Researcher: The target is a DUF1499 domain-containing protein from Actinomycetes: MGASYEETMIVPIAAADVGQRAFEVLRHLQGAAGSIATTQPGVLSASFRATWRKWGEKVIVHIDQASDGTVVRIRSACAFPFQVFDWGVNRGNVQRIRAGLESPRRTEVR

The starting binder is an antibody Fv: VH: QVQLVQSGAEVKKPGASVKVSCKASGYNLKDLFIHWVRQAPGQGLEWMGRIFMGKNHTKYAPRLQDRVTMTRDTSTSTVYMELSSLRSEDTAVYYCARGNLIRDEFYWGQGTTVTVSS VL: DVVMTQSPLSLPVTLGQPASISCKSSQSLLNSQGKTFLHWFQQRPGQSPRRLIYKASNRASGVPDRFSGSGSGTDFTLKISRVEAEDVGVYYCMQALEYPYTFGQGTRLEIK

Where do they meet?

Modeller: The heavy chain covers a hydrophobic patch at the target's Ile10 and Pro12, while the light chain follows a strand and loop from Asp64 to Asp68. Both reach Asp68. Antibody residues carry H: or L: and are numbered sequentially along each chain; target residues have no prefix. All structures and outcomes here are computed predictions, with no binding measurements behind them.

Researcher: What happens with H:p.Phe33Tyr and L:p.His39Tyr?

Modeller: H:Phe33 rests against Ile10, Pro12 and Asp68, and L:His39 grazes Ser67. Predicted affinity is lower than for the parent sequence, meaning the best design so far. The variant has no reliable pose, so contacts cannot explain the loss.

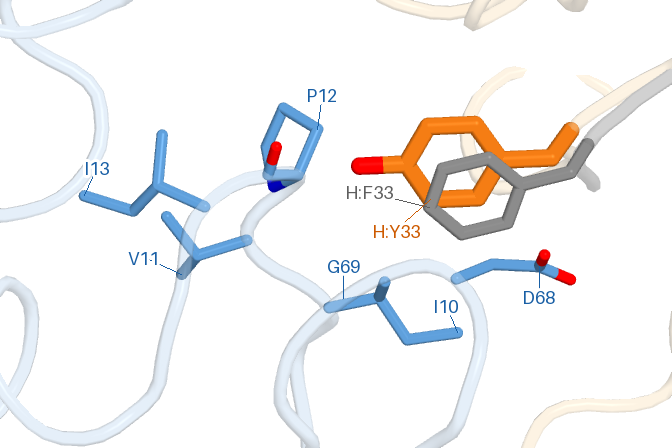
H:p.Phe33Tyr is laid onto the parent pose near Ile10, Pro12 and Asp68, with the old side chain gray, the new one orange and target residues blue. Each close-up shows one of several predicted models, with close polar atoms joined by dashes; the text follows the consensus of the predictions, so the two can differ.

Researcher: What about H:p.His35Lys with H:p.Phe52Val?

Modeller: H:His35 hydrogen-bonds to Asp68, and H:Phe52 covers Ile10 and Pro12. This variant is a poorer predicted binder, and its placement is uncertain. Lysine could complement Asp68's charge but may miss histidine's geometry, while valine offers less surface. Either could be responsible.

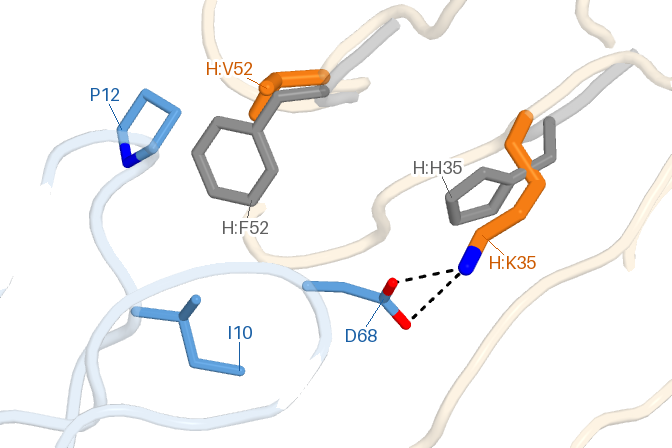
H:p.Phe52Val and H:p.His35Lys are shown with Ile10, Pro12 and Asp68.

Researcher: And H:p.Phe33Trp with H:p.His57Tyr?

Modeller: Both original rings touch Pro12, with H:Phe33 also meeting Ile10 and Asp68. Predicted affinity decreases. No dependable pose emerges, so crowding by the larger rings is only a possibility.

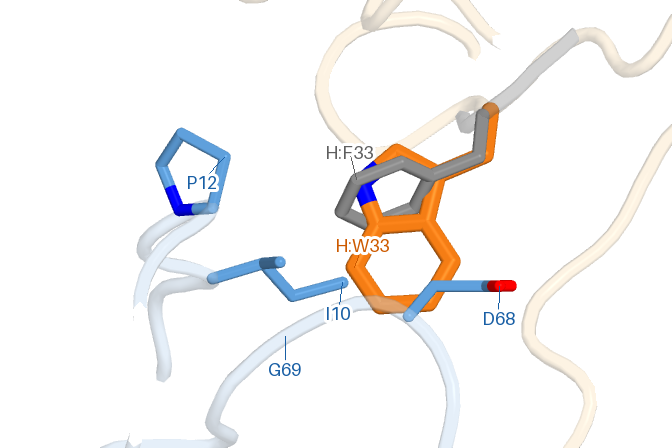
H:p.Phe33Trp is overlaid on the parent pose beside Ile10, Pro12, Asp68 and Gly69.

Researcher: How do H:p.Asp31Gly and L:p.Tyr99Gly fare?

Modeller: H:Asp31 lies against Ile10, and L:Tyr99 hydrogen-bonds to Asp68's backbone. The pair is predicted to weaken binding. The resulting geometry is unclear, but glycine removes both side chains and may loosen their loops.

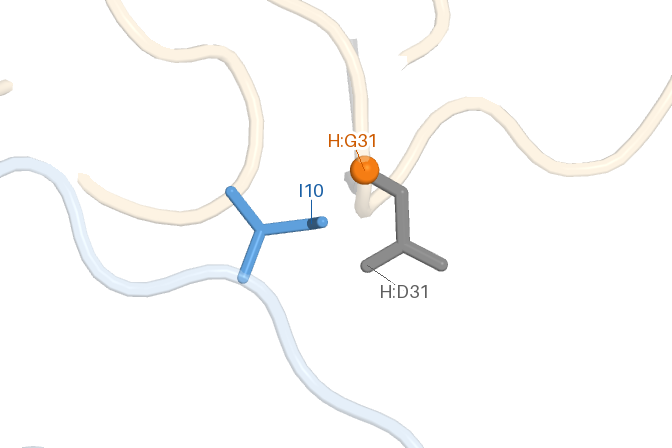
H:p.Asp31Gly appears next to Ile10.

Researcher: What does H:p.Phe52Leu do alone?

Modeller: It replaces the ring over Ile10 and Pro12, and the variant is expected to be a weaker binder. Its contacts cannot be assigned confidently. Since leucine is also hydrophobic, the ring's flat shape or size probably matters.

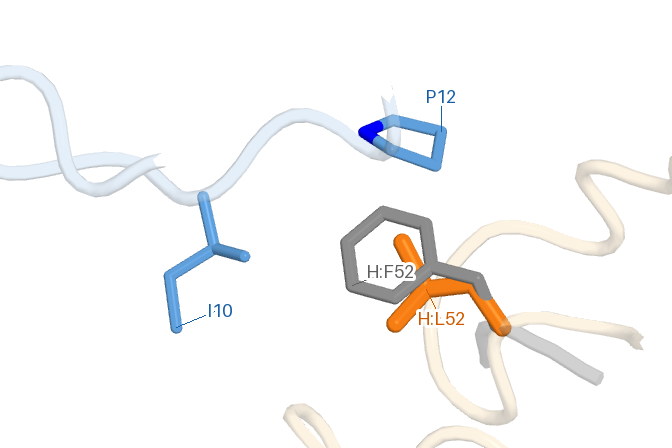
H:p.Phe52Leu is drawn with Ile10 and Pro12.

Researcher: And L:p.Phe37Gln?

Modeller: L:Phe37 lies along Gln65, Ala66 and Ser67. Predicted affinity is lower, with no trustworthy pose. Even a fairly polar stretch can offer a packing surface, which a ring may cover better than a flexible amide.

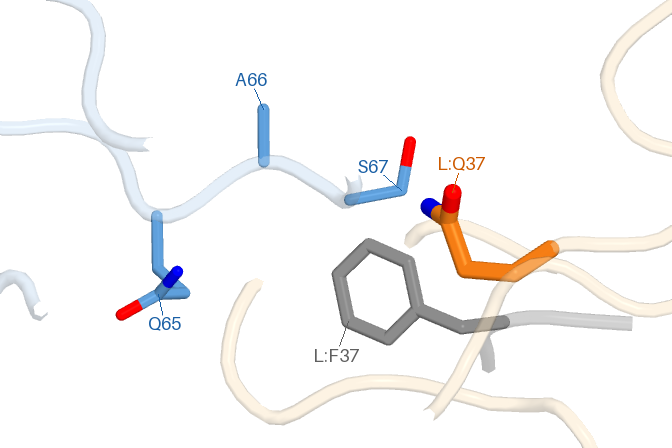
L:p.Phe37Gln is shown beside Gln65, Ala66 and Ser67.

Researcher: What follows from L:p.Gln33Ser?

Modeller: L:Gln33 hydrogen-bonds to the backbone of Gln65. The mutation is predicted to weaken binding. The pose is unresolved, though serine may simply be too short to reach that backbone.

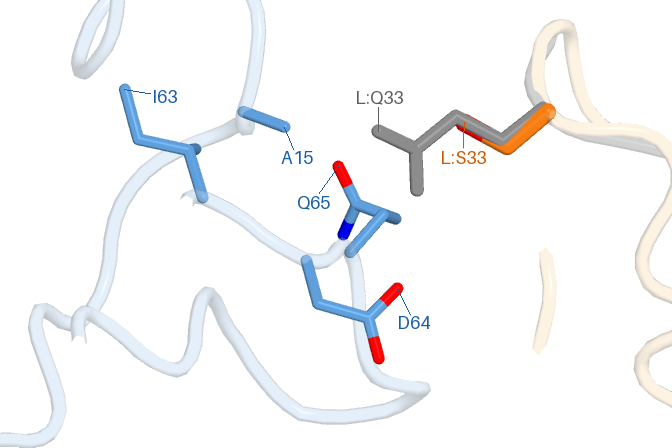
L:p.Gln33Ser appears with Ala15, Ile63, Asp64 and Gln65.

Researcher: How about L:p.Tyr101His?

Modeller: L:Tyr101 hydrogen-bonds to Ser67's backbone. Predicted affinity increases, and this variant becomes the parent sequence. The histidine sits against Asp68 and hydrogen-bonds to it. L:Tyr99 also gains a bond to Asp68, while H:Leu101 loses contact with it. Giving the carboxylate polar partners in place of a hydrophobic neighbour plausibly helps.

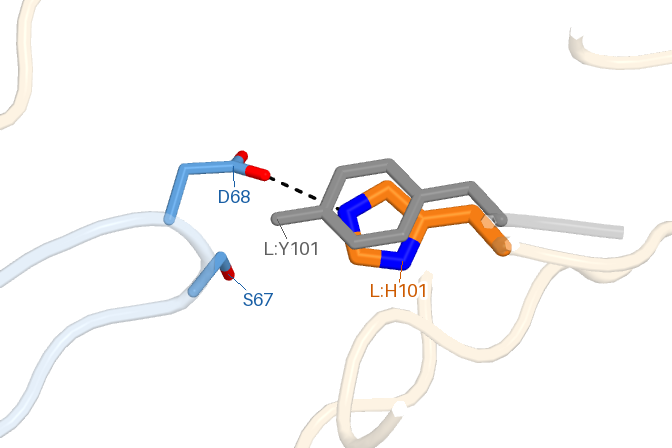
L:p.Tyr101His is drawn beside Ser67 and Asp68.

Researcher: What about H:p.Arg50Lys with H:p.Phe52Trp?

Modeller: In this parent sequence, H:Arg50 bonds to Asp68's backbone, and H:Phe52 still covers Ile10 and Pro12. Predicted affinity is much lower. Lysine keeps the backbone bond, but tryptophan retains only Pro12. H:Leu101 shifts from Gly69 to Asp68, and L:Tyr99 and L:His101 lose hydrogen bonds to Asp68. The bulkier ring may disturb the wider fit, although its effect is not isolated.

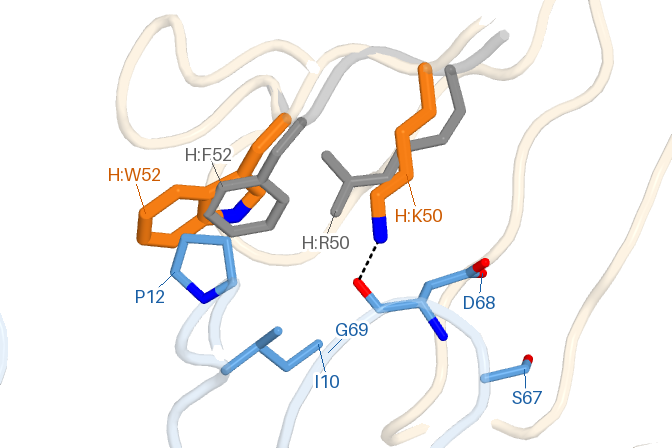
H:p.Arg50Lys and H:p.Phe52Trp are shown with Ile10, Pro12, Ser67, Asp68 and Gly69.

Researcher: And H:p.Ile102Leu with L:p.Phe37Arg?

Modeller: H:Ile102 touches Thr8 and Ile10, while L:Phe37 lines Gln65 through Ser67. This is a far poorer predicted binder that cannot be placed reliably. Altered branching or a charge replacing the ring could each spoil packing.

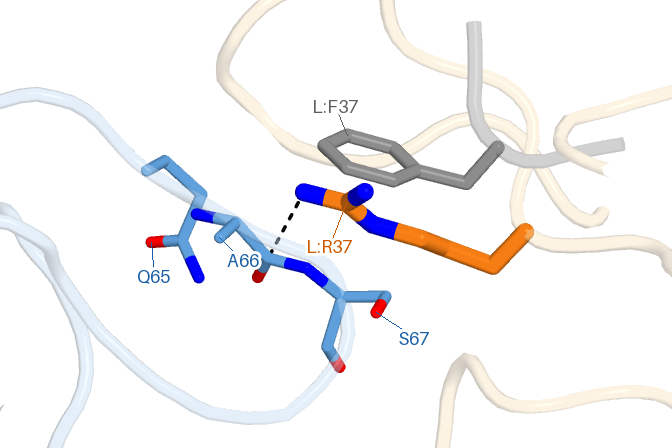
L:p.Phe37Arg appears alongside Gln65, Ala66 and Ser67.

Researcher: What comes of H:p.Phe33His and L:p.His101Asn?

Modeller: H:Phe33 spans Ile10, Pro12 and Asp68, and L:His101 bonds to Asp68. Predicted affinity decreases sharply. Without a credible pose the cause is open, though a more polar ring may suit the hydrophobic patch poorly.

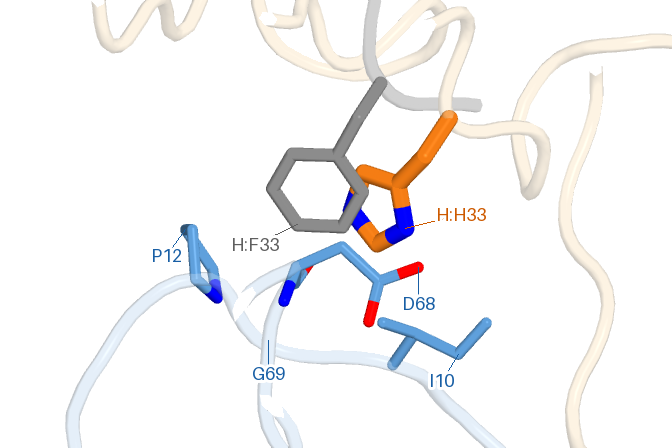
H:p.Phe33His is drawn with Ile10, Pro12, Asp68 and Gly69.

Researcher: How do H:p.Asp31Glu and H:p.Gly99Asn compare?

Modeller: H:Asp31 contacts Ile10, whereas H:Gly99 has no consistent target contact. The pair is predicted to strengthen binding, and both mutations carry forward. H:Glu31 only brushes Ile10, but H:Asn99 hydrogen-bonds to Ser67 and Asp68. An amide partnering that polar loop is a plausible explanation, though neither mutation is assessed alone.

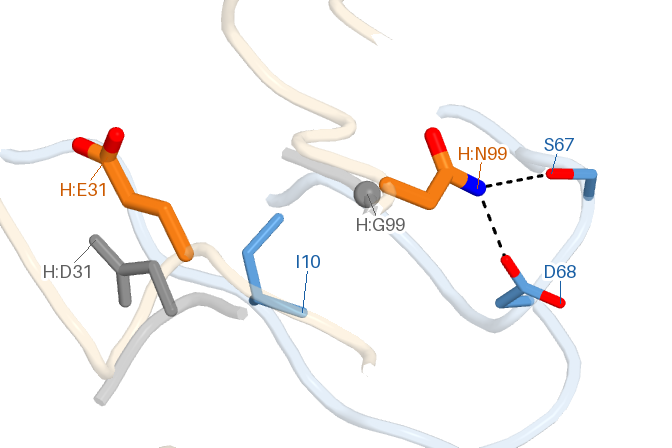
H:p.Gly99Asn and H:p.Asp31Glu are shown with Ile10, Ser67 and Asp68.

Researcher: What about L:p.Asn31Ser?

Modeller: L:Asn31 has only glancing contact with Gln65. Predicted affinity is essentially unchanged, so the parent sequence stays. Serine is similarly peripheral. The salt bridge from L:Lys35 to Asp64 disappears, suggesting that it contributes little here.

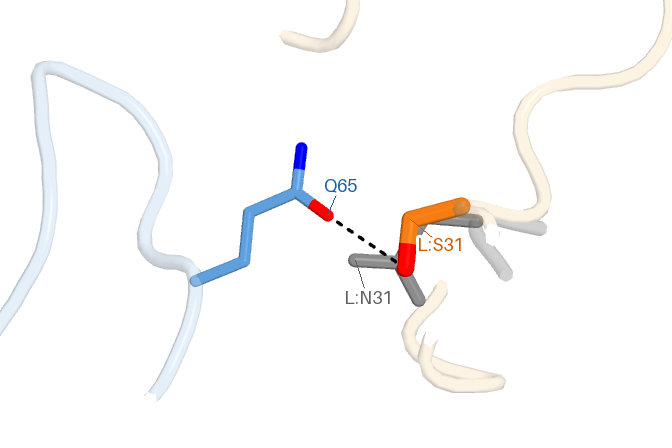
L:p.Asn31Ser appears beside Gln65.

Researcher: And H:p.Phe33Asn with L:p.Gln33Leu?

Modeller: H:Phe33 meets Ile10, Pro12 and Asp68, and L:Gln33 now bonds to the backbones of Ile63 and Gln65. The variant is expected to be a much weaker binder. Its arrangement is uncertain, but asparagine lacks the ring's surface and leucine's side chain cannot hydrogen-bond, so both may contribute.

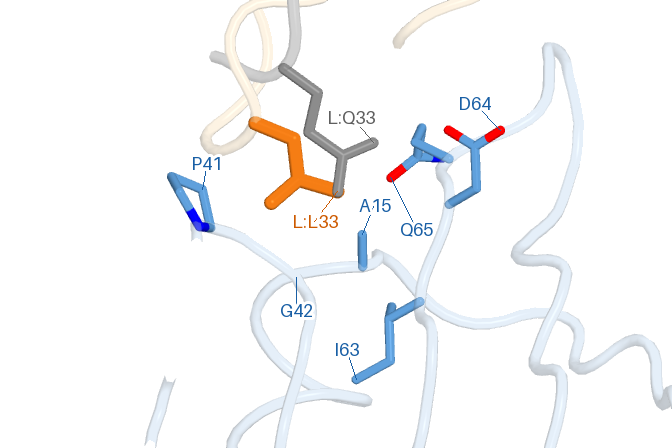
L:p.Gln33Leu is drawn among Ala15, Pro41, Gly42, Ile63, Asp64 and Gln65.

Researcher: What do H:p.Lys30Phe and H:p.Leu101Met do?

Modeller: H:Lys30 sits near the similarly charged Arg98, and H:Leu101 touches Ile10, Ala66, Asp68 and Gly69 in this parent sequence. Predicted affinity stays about level, and neither mutation is kept. Phenylalanine skims Ile10, while methionine preserves leucine's contacts and adds Val71. Removing the repulsion and extending the packing apparently bring no net benefit.

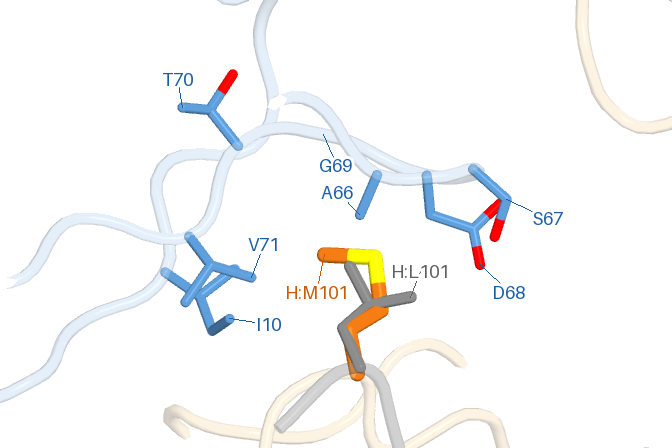
H:p.Leu101Met is shown with Ile10 and the stretch from Ala66 to Val71.

Researcher: How about H:p.Leu101Pro with L:p.Ala96Ser?

Modeller: H:Leu101 has those same contacts, and L:Ala96 scarcely reaches Ser67. This is a better predicted binder and becomes the parent sequence. Proline touches only Ile10, while serine rests against Ser67 and hydrogen-bonds to it. H:Glu31 gains packing with Ile10, H:Ile102 reaches Val71, and L:Asn31 bonds to Gln65. H:Lys30 is no longer close to Arg98, although H:Arg50 and L:His101 lose their bonds to Asp68. Proline may reshape its loop while the new hydroxyl secures Ser67, but their shares cannot be separated.

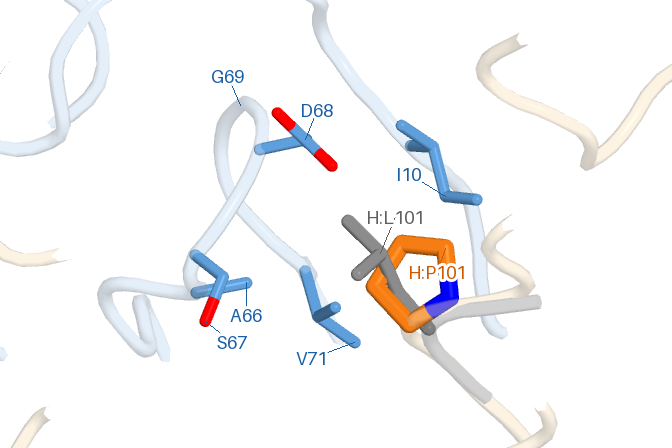
H:p.Leu101Pro appears with Ile10, Ala66 through Gly69, and Val71.

Researcher: What happens with H:p.Glu31Arg and H:p.Pro101Leu?

Modeller: Both existing residues lie against Ile10. Predicted affinity is lower. Arginine keeps that contact and bonds to Thr8's backbone, and leucine touches Ile10, Ala66 and Val71. H:Arg50, L:Tyr99 and L:His101 gain bonds to Asp68 or its backbone, but H:Ile102 loses Thr8 and L:Asn31 loses Gln65. These mixed changes do not readily explain the decline.

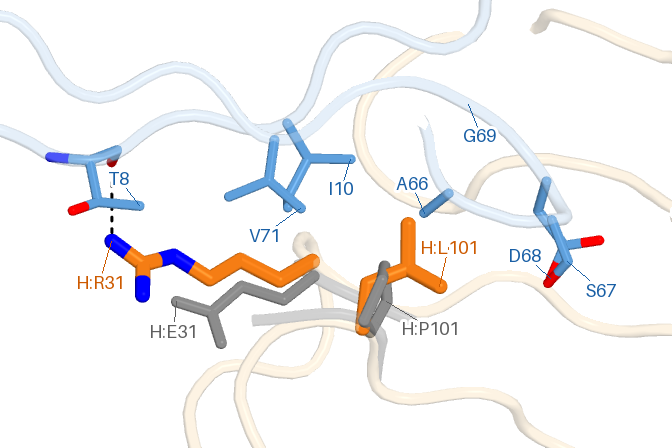
H:p.Pro101Leu and H:p.Glu31Arg are drawn with Thr8, Ile10, Ala66 through Gly69, and Val71.

Researcher: And H:p.Phe52Glu?

Modeller: H:Phe52 covers Ile10 and Pro12. The mutation is predicted to weaken binding greatly. Glutamate finds no stable contact, H:Glu31 loses Ile10, and both H:Phe33 and H:Arg50 lose contacts with Pro12. A carboxylate probably suits this hydrophobic patch badly, and the ring may also support its neighbours.

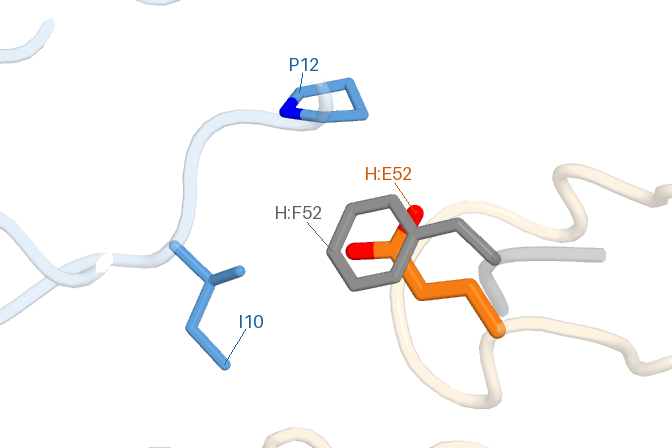
H:p.Phe52Glu is shown beside Ile10 and Pro12.

Researcher: Which design is best overall?

Modeller: The one carrying H:p.Asp31Glu, H:p.Gly99Asn, H:p.Leu101Pro, L:p.Ala96Ser and L:p.Tyr101His. Its predicted affinity is much higher than the starting design's, and its interface is modelled confidently.

Its sequence is: VH: QVQLVQSGAEVKKPGASVKVSCKASGYNLKELFIHWVRQAPGQGLEWMGRIFMGKNHTKYAPRLQDRVTMTRDTSTSTVYMELSSLRSEDTAVYYCARNNPIRDEFYWGQGTTVTVSS VL: DVVMTQSPLSLPVTLGQPASISCKSSQSLLNSQGKTFLHWFQQRPGQSPRRLIYKASNRASGVPDRFSGSGSGTDFTLKISRVEAEDVGVYYCMQSLEYPHTFGQGTRLEIK

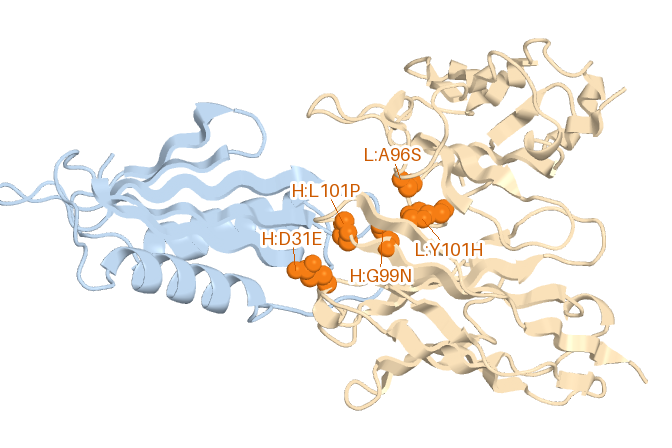
The whole final complex shows the target in pale blue and the binder in pale orange, with side chains that differ from the start as orange spheres.

Researcher: What does this target want from a binder?

Modeller: The predictions favor hydrophobic cover around Ile10 and Pro12 from H:Phe33, H:Phe52, H:Pro101 and H:Ile102. Phenylalanine is best supported at H:52, where single replacements lower predicted affinity. Every replacement of H:Phe33 also fares worse, though always alongside another mutation.

Around Ser67 and Asp68, they favor hydrogen-bonding side chains: H:His35, H:Asn99 and L:Tyr99 for Asp68, and L:His39 and L:Ser96 for Ser67. L:His101, the only improvement isolated by a single mutation, ends up bonding to Ser67's backbone. Nearby, they favor the ring of L:Phe37 along Gln65 through Ser67, and the long amide of L:Gln33 reaching the backbones of Ile63 and Gln65.

They argue against shrinking, enlarging or charging the phenylalanines over the hydrophobic patch, making L:Phe37 polar, or shortening L:Gln33. Extra contacts alone do not ensure higher predicted affinity.